# Variants of a minibinder against a LuxR-family regulatory protein

The target was a LuxR-family regulatory protein from Pseudomonadota, or possibly one domain of it.

Target sequence: MIVNISDNAHSHEKRLTPALYRLLEACLEKKTTNTKVLAAHLCRSPATIRTEFQRVLAFMDAHCRYEALRAAEENGLIRRKRR

Starting binder sequence: MTLFERRAERLRKVAERLIRILDRIYDRLPEEKLDESDHLKFLLEMYRNMFRDAENGDPDFDRDDLAFIRREVKEIKRKVKELAQ

Predicted structure:
């Protein structure tokens, strides 16, 4: 799912790709940003997970994975599934 | 174990202690405080997992991650203490 939420200061596309959305959603579901855990959960290689996180950090203008995750949630780009 | 890993271990233990406090008080919280308690516990569980991974040498968790989350744990500790009053 692509969520179109404006961050006019930092993003040209204003949305997450489906792959990056799935990665961030998995972080909330697994309660971690650990590469190995997410690779197993998403059935992707660790290298792919690292590459996708690099794109997430750039998109969110963040310095670490958790900062990017929080920014995405706070900006409504992703949301925690309650229950 | 490195100094970084020892710091992560201490922070993991703080997060675990705060989770236990939230679990212990949950049934006594007024209804309007339950969502806050649930949210704080979710964040603490994520922090605990991330600190545990750091203790075990996660190459993708670095000093910036530790510094950012440590600040978050300090603020959450204050909020948990207020809920427990």
């Amino acid at each position: 799912m692509i969520v179109n939420i404006s961050d006019n200061a930092h993003s040209h596309e204003k949305r997450l790709t489906p792959a990056l959305y799935r990665l961030l959603e998995a972080c909330l579901e697994k309660k971690t940003t650990n590469t190995k855990v997410l690779a197993a959960h998403l059935c992707r290689s660790p290298a792919t997970i690292r590459t996708e996180f690099q794109r997430v950090l750039a998109f969110m203008d963040a310095h670490c994975r958790y900062e990017a995750l929080r920014a995405a949630e706070e900006n409504g780009l992703i949301r925690r599934k309650r229950r | 174990m490195t100094l970084f890993e020892r710091r992560a271990e201490r922070l993991r233990k703080v997060a675990e202690r705060l989770i236990r406090i939230l679990d212990r008080i949950y049934d006594r919280l007024p209804e309007e405080k339950l969502d806050e308690s649930d949210h704080l516990k979710f964040l603490l569980e994520m922090y605990r997992n991330m600190f545990r991974d750091a203790e075990n040498g996660d190459p993708d968790f670095d000093r910036d991650d530790l510094a950012f989350i440590r600040r978050e744990v300090k603020e959450i500790k204050r909020k948990v203490k207020e809920l427990a009053q």

All structures and outcomes below were predicted rather than measured, and real binding may differ.

## 1. Tyr47Arg

The Tyr47Arg mutant was predicted to bind about as tightly as the starting design. In helix 2 of the binder, Tyr47 had packed against target Tyr66 and hydrogen-bonded to it. Arginine kept the packing without the hydrogen bond, suggesting that this bond was dispensable. The change was not kept.

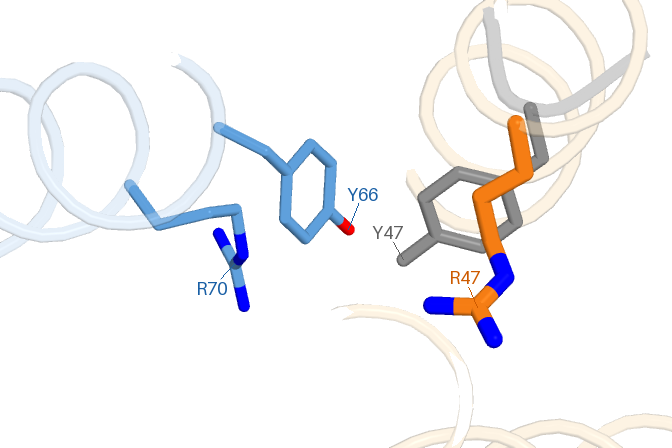
Tyr47Arg near target Tyr66 and Arg70, with the old side chain in gray, the new one in orange and target residues in blue. Here and below, any dashes link polar atoms that lie close in one sampled model; only those that persist from model to model count as bonds in the text.

## 2. Asp60Trp

For Asp60Trp, the prediction was a large reduction in binding. Asp60, in a binder loop, had formed salt bridges with target Arg50 and Arg65 and a hydrogen bond with target Thr35. With tryptophan, the binder could not be placed reliably on the target. A bulky, uncharged ring was probably a poor substitute for a small carboxylate beside these arginines, and Asp60 was retained.

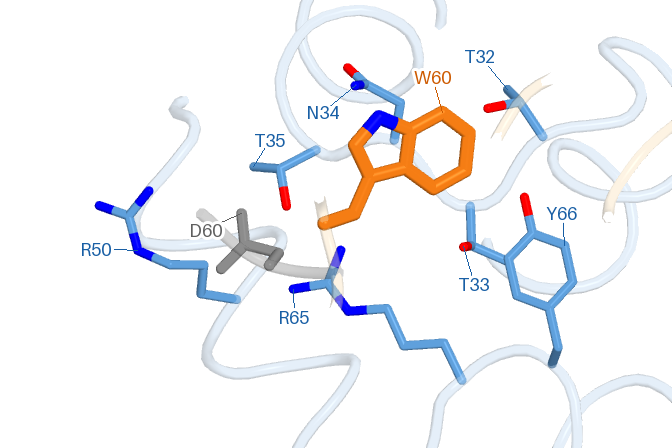
Asp60Trp and nearby target residues, including Thr35, Arg50 and Arg65.

## 3. Asp53Ala

Introducing Asp53Ala was expected to impair binding severely. Asp53, in binder helix 2, had rested against target Asn34 and hydrogen-bonded to it. The mutant gave no dependable bound structure and was discarded. Alanine may have been too short or too nonpolar to engage the asparagine.

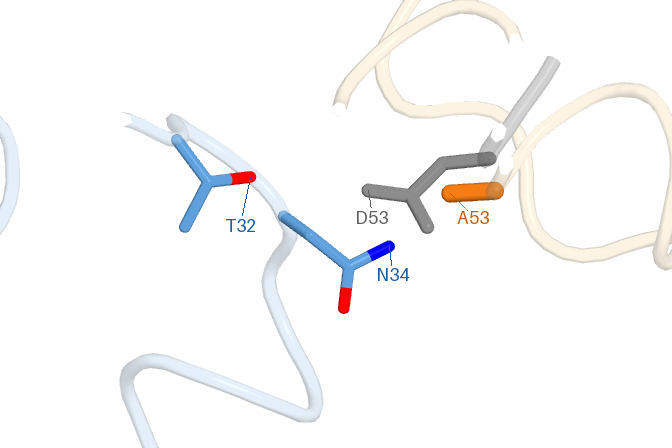
Asp53Ala beside target Thr32 and Asn34.

## 4. Asp35Tyr

In the model, Asp35Tyr left the binder no better or worse at binding. Asp35, in binder helix 2, had only grazed target Arg82, and tyrosine found no consistent partner. There was apparently little to lose at this peripheral position, and the starting design remained the best so far.

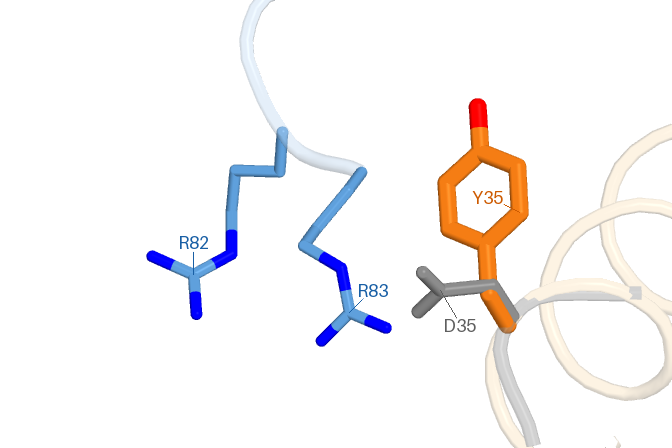
Asp35Tyr with target Arg82 and Arg83.

## 5. His39Trp

The His39Trp mutant was predicted to bind far less tightly than the best design so far. His39, in binder helix 2, had made only marginal contact with target Arg80, yet its replacement left the binding mode uncertain. That contact did not explain so large a loss, although the bigger indole ring may have been hard to accommodate. Histidine was retained.

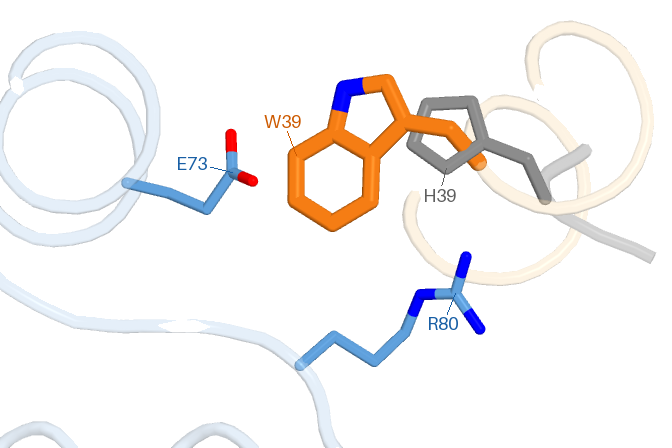
His39Trp near target Glu73 and Arg80.

## 6. Met46Gln

The computed effect of Met46Gln was a sharp drop in binding. From binder helix 2, Met46 had packed against target Leu28, Lys31, Tyr66 and Leu69, a largely nonpolar patch. No reliable complex emerged with glutamine, and the change was dropped. The starting design may have depended on this packing, although a single substitution could not establish a general need for a nonpolar residue.

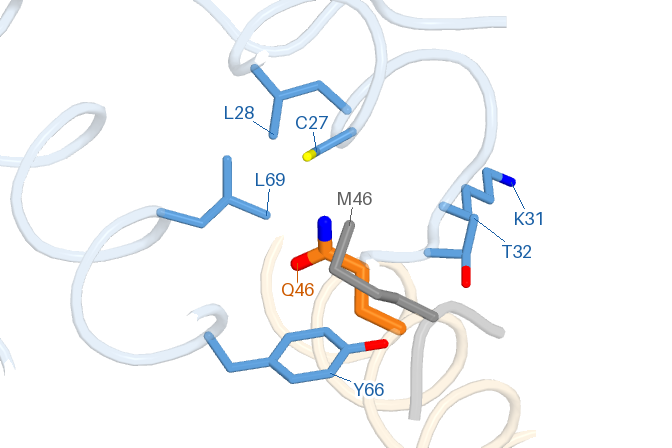
Met46Gln and surrounding target residues, including Leu28, Lys31, Tyr66 and Leu69.

## 7. Asp62Thr

With Asp62Thr introduced, binding was expected to improve. Asp62, in a binder loop, had no persistent target contact, and threonine only brushed target Cys64. Elsewhere, binder Asp65 gained a hydrogen bond to the backbone of target Tyr66, and binder Met50 met target Thr33. Binder Asp64 also gained contact with target Cys64, while binder Phe68 lost it.

The benefit was therefore probably indirect: removing a charge from this aspartate-rich stretch may have let the start of helix 3 settle against the target. This mutant became the best design so far.

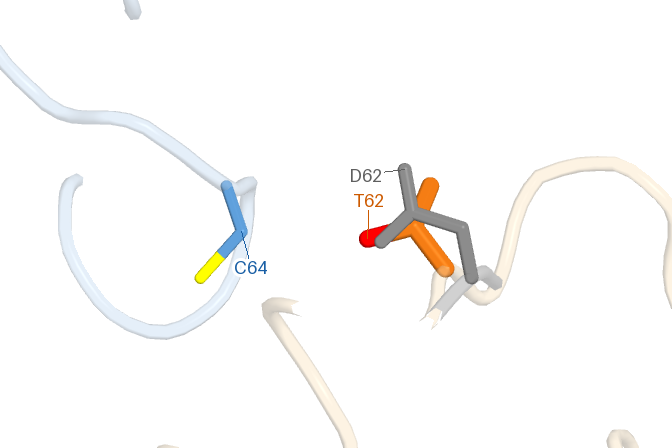
Asp62Thr beside target Cys64.

## 8. Met50Gly

In the model, Met50Gly appeared to make the binder better at binding. Met50, in binder helix 2, had packed against target Thr33 and Tyr66, whereas glycine scarcely reached Tyr66. Binder His39 gained a hydrogen bond to target Glu73 and contact with target Arg80, and binder Tyr47 switched its hydrogen bond from target Tyr66 to Arg70. Binder Met46 lost contact with target Leu28, and binder Asp58 lost its hydrogen bond to target Asn34.

Although glycine usually destabilizes helices, removing bulk here may have allowed helix 2 to seat more favorably. The mutant, carrying both Asp62Thr and Met50Gly, became the best design so far.

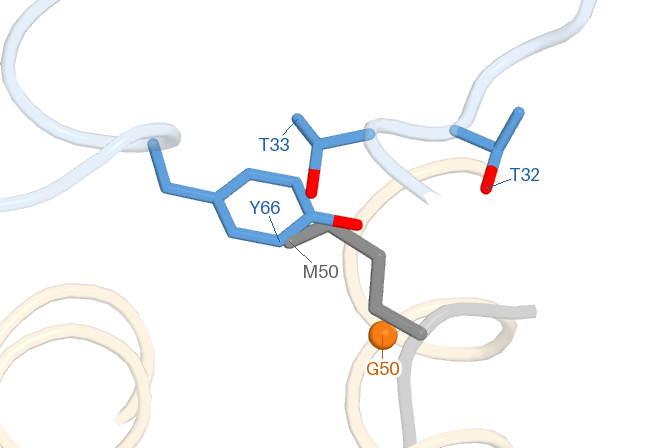
Met50Gly with target Thr32, Thr33 and Tyr66.

## 9. Phe68Arg

The Phe68Arg mutant was predicted to bind less tightly than the best design so far. In that design, Phe68 of binder helix 3 lay against target Cys64, Tyr66, Glu67 and Arg70. Arginine touched target His63 and Cys64 and formed a salt bridge with Glu67, but no longer reached Tyr66 or Arg70. Binder Asp64 and Asp65 also lost their packing against target Cys64. The new charge pair apparently did not repay the lost packing, and Phe68 was retained.

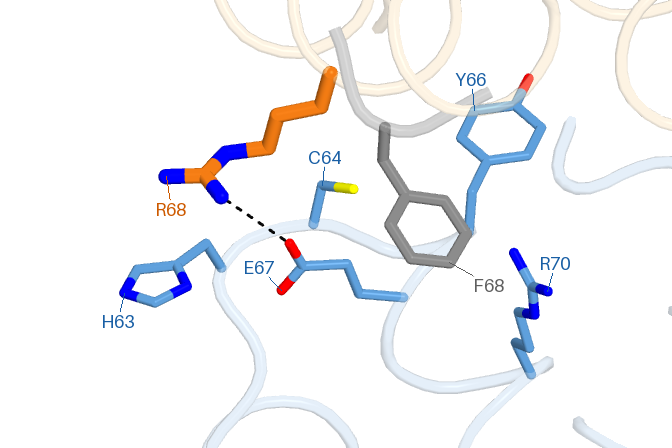
Phe68Arg among target His63, Cys64, Tyr66, Glu67 and Arg70.

## 10. Asp53Asn

For Asp53Asn, the prediction was essentially unaltered binding. Asparagine stayed against target Asn34 without the aspartate's hydrogen bond, while binder Asp58 regained its own bond to Asn34. Set beside Asp53Ala, this suggested that a polar side chain of this size mattered more than its charge, although alanine had been tested in the starting design. The change was not kept.

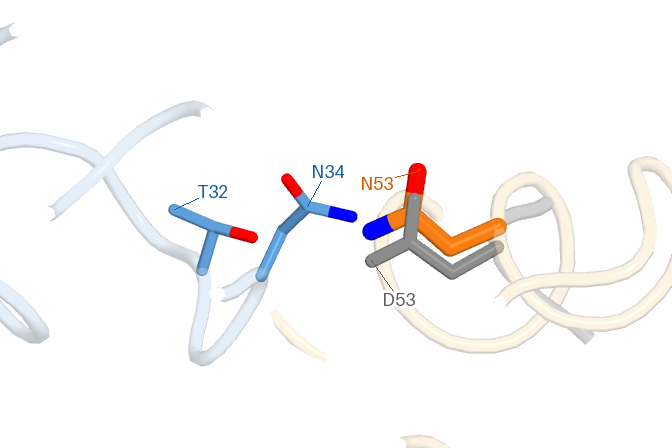
Asp53Asn beside target Thr32 and Asn34.

## 11. Ile69Ala

Introducing Ile69Ala was expected to make no appreciable difference to binding. Ile69, in binder helix 3, had leaned on target Tyr66, and alanine made no lasting contact. The backbone of binder Met46 gained a hydrogen bond to that tyrosine, while binder Tyr47 lost its bond to target Arg70. These effects may have been small or offsetting, and isoleucine was retained.

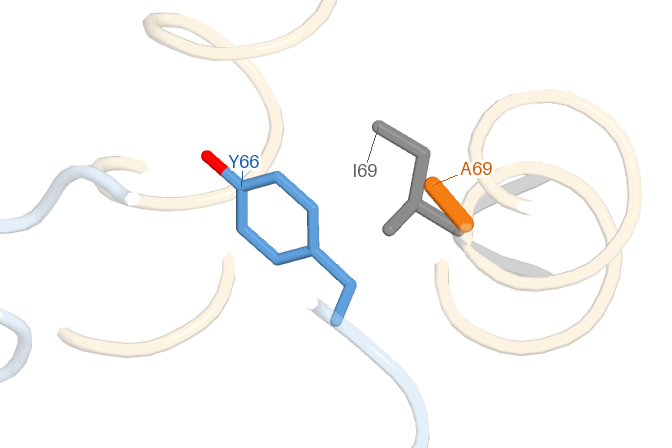
Ile69Ala next to target Tyr66.

## 12. Met46Glu

As modelled, Met46Glu left binding neither stronger nor weaker. Glutamate kept the contact with target Lys31, gave up those with Tyr66 and Leu69, and formed a salt bridge with target Arg80. Binder Tyr47 lost its hold on target Arg70, while binder Tyr26, His39 and Phe42 gained packing against target Arg83, Glu73 and Lys81, respectively.

The new interactions may have balanced the losses. The contrast with Met46Gln could not be assigned to charge alone, because the binder now also carried Thr62 and Gly50. The change was not adopted.

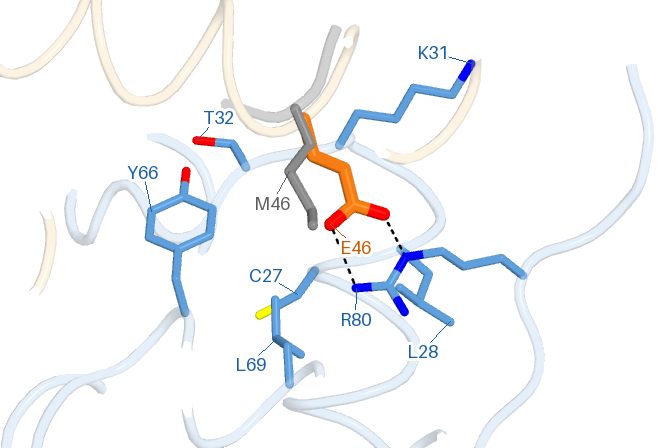
Met46Glu and nearby target residues, including Lys31, Tyr66, Leu69 and Arg80.

## 13. Met46Thr

The Met46Thr mutant was predicted to bind about as tightly as the best design so far. Threonine still touched target Lys31 and Tyr66 but not Leu69, and binder Tyr47 again parted from target Arg70. Tolerance of a small polar residue, with no new salt bridge, suggested that this design relied less on Met46 than the starting design may have. Methionine stayed in place.

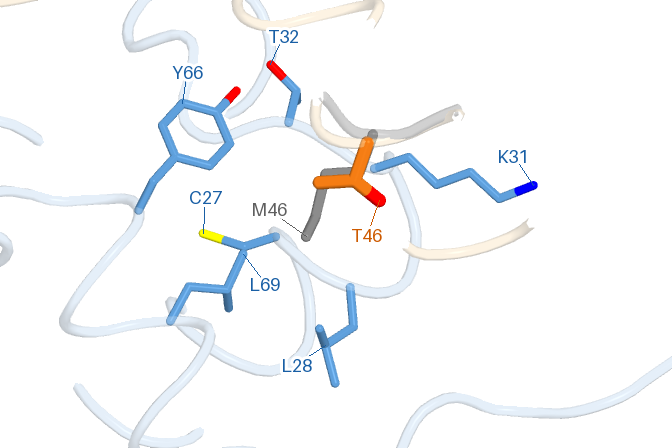
Met46Thr and nearby target residues, including Lys31, Tyr66 and Leu69.

## 14. Asp35Glu

The computed effect of Asp35Glu on binding was negligible. Binder Asp35 had only skimmed target Arg80, whereas the longer glutamate formed salt bridges with target Arg80 and Arg82. Charge pairs at the edge of an interface compete with water, which may explain why these added so little. The change was not carried forward.

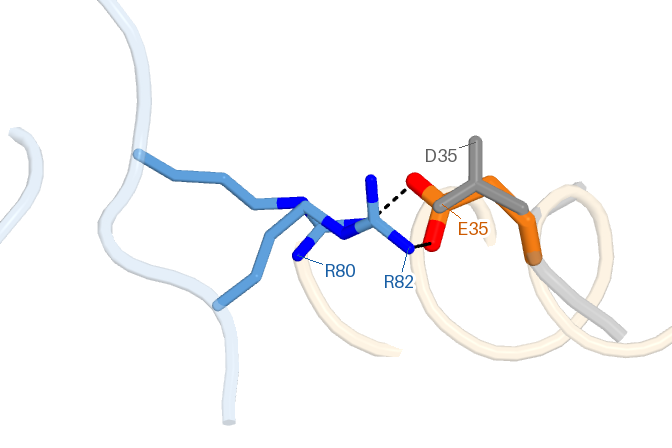
Asp35Glu with target Arg80 and Arg82.

## 15. Leu43Phe

With Leu43Phe introduced, binding was expected to stay much the same. Leu43, in binder helix 2, had packed against target Arg70, and phenylalanine also reached target Glu73. Binder Met46 and Glu72 gained packing against target Leu28 and Arg70, respectively, but binder Tyr47 lost its interactions with Arg70. The ring seemed to redistribute contacts without net benefit, and leucine was retained.

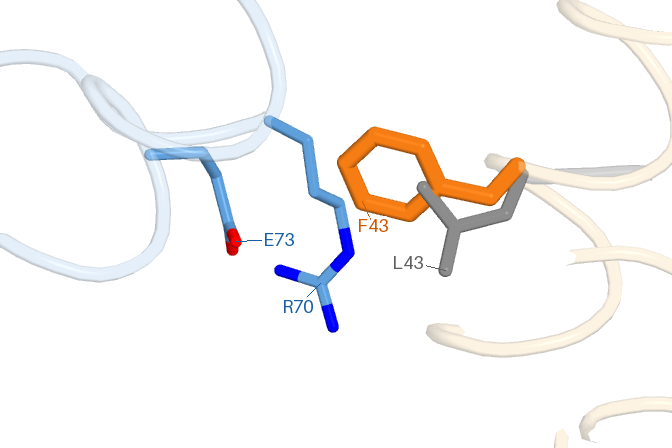
Leu43Phe near target Arg70 and Glu73.

## 16. Asp64Ser

In the model, Asp64Ser appeared to leave the binder equally able to bind. At this position in binder helix 3, both aspartate and serine rested against target Cys64, suggesting that the contact did not require a negative charge. The change was not kept.

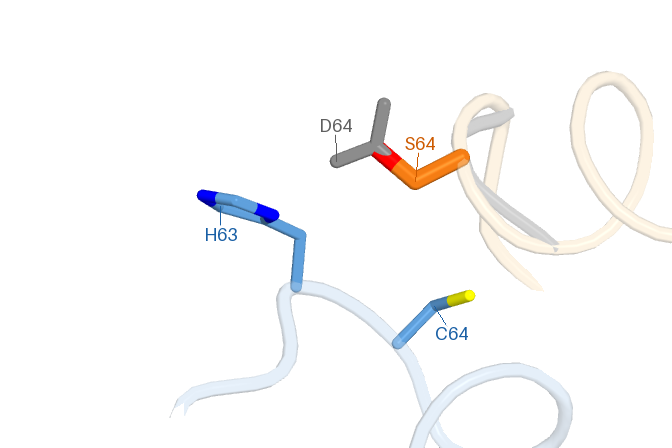
Asp64Ser beside target His63 and Cys64.

## Final design and the target's preferences

The best design overall combined Asp62Thr and Met50Gly. It was predicted to bind far better than the starting design, and its interface was modelled with confidence.

Final binder sequence: MTLFERRAERLRKVAERLIRILDRIYDRLPEEKLDESDHLKFLLEMYRNGFRDAENGDPDFTRDDLAFIRREVKEIKRKVKELAQ

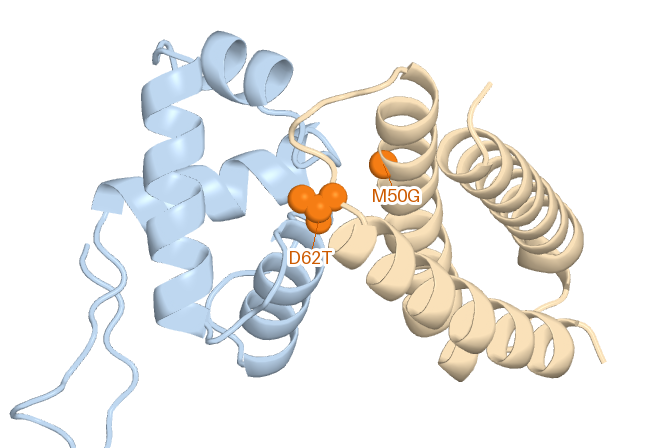
The whole final complex, with the target in pale blue, the binder in pale orange and the side chains that differ from the start as orange spheres.

The predictions favored a binder that surrounded target Tyr66 with side chains from helices 2 and 3 and the intervening loop, supported by polar contacts. The clearest preferences in the binder were for aspartate at position 60, facing target Arg50 and Arg65; aspartate or asparagine at 53, against target Asn34; and phenylalanine over arginine at 68, against target Tyr66 and Arg70. Glycine at binder position 50 and threonine at 62 were also favored, probably because they let other residues engage. Binder Phe42, Glu45, Asn49, Phe61, Asp65 and Glu72 contacted the target too, but were not varied.

The predictions disfavored tryptophan at binder positions 39 and 60, alanine at 53 and glutamine at 46, all tested in the starting design, although position 46 later accepted glutamate or threonine. Added salt bridges at position 35 and a larger side chain at 43 brought no predicted gain. Both improvements instead came from residues that made almost no contact with the target themselves.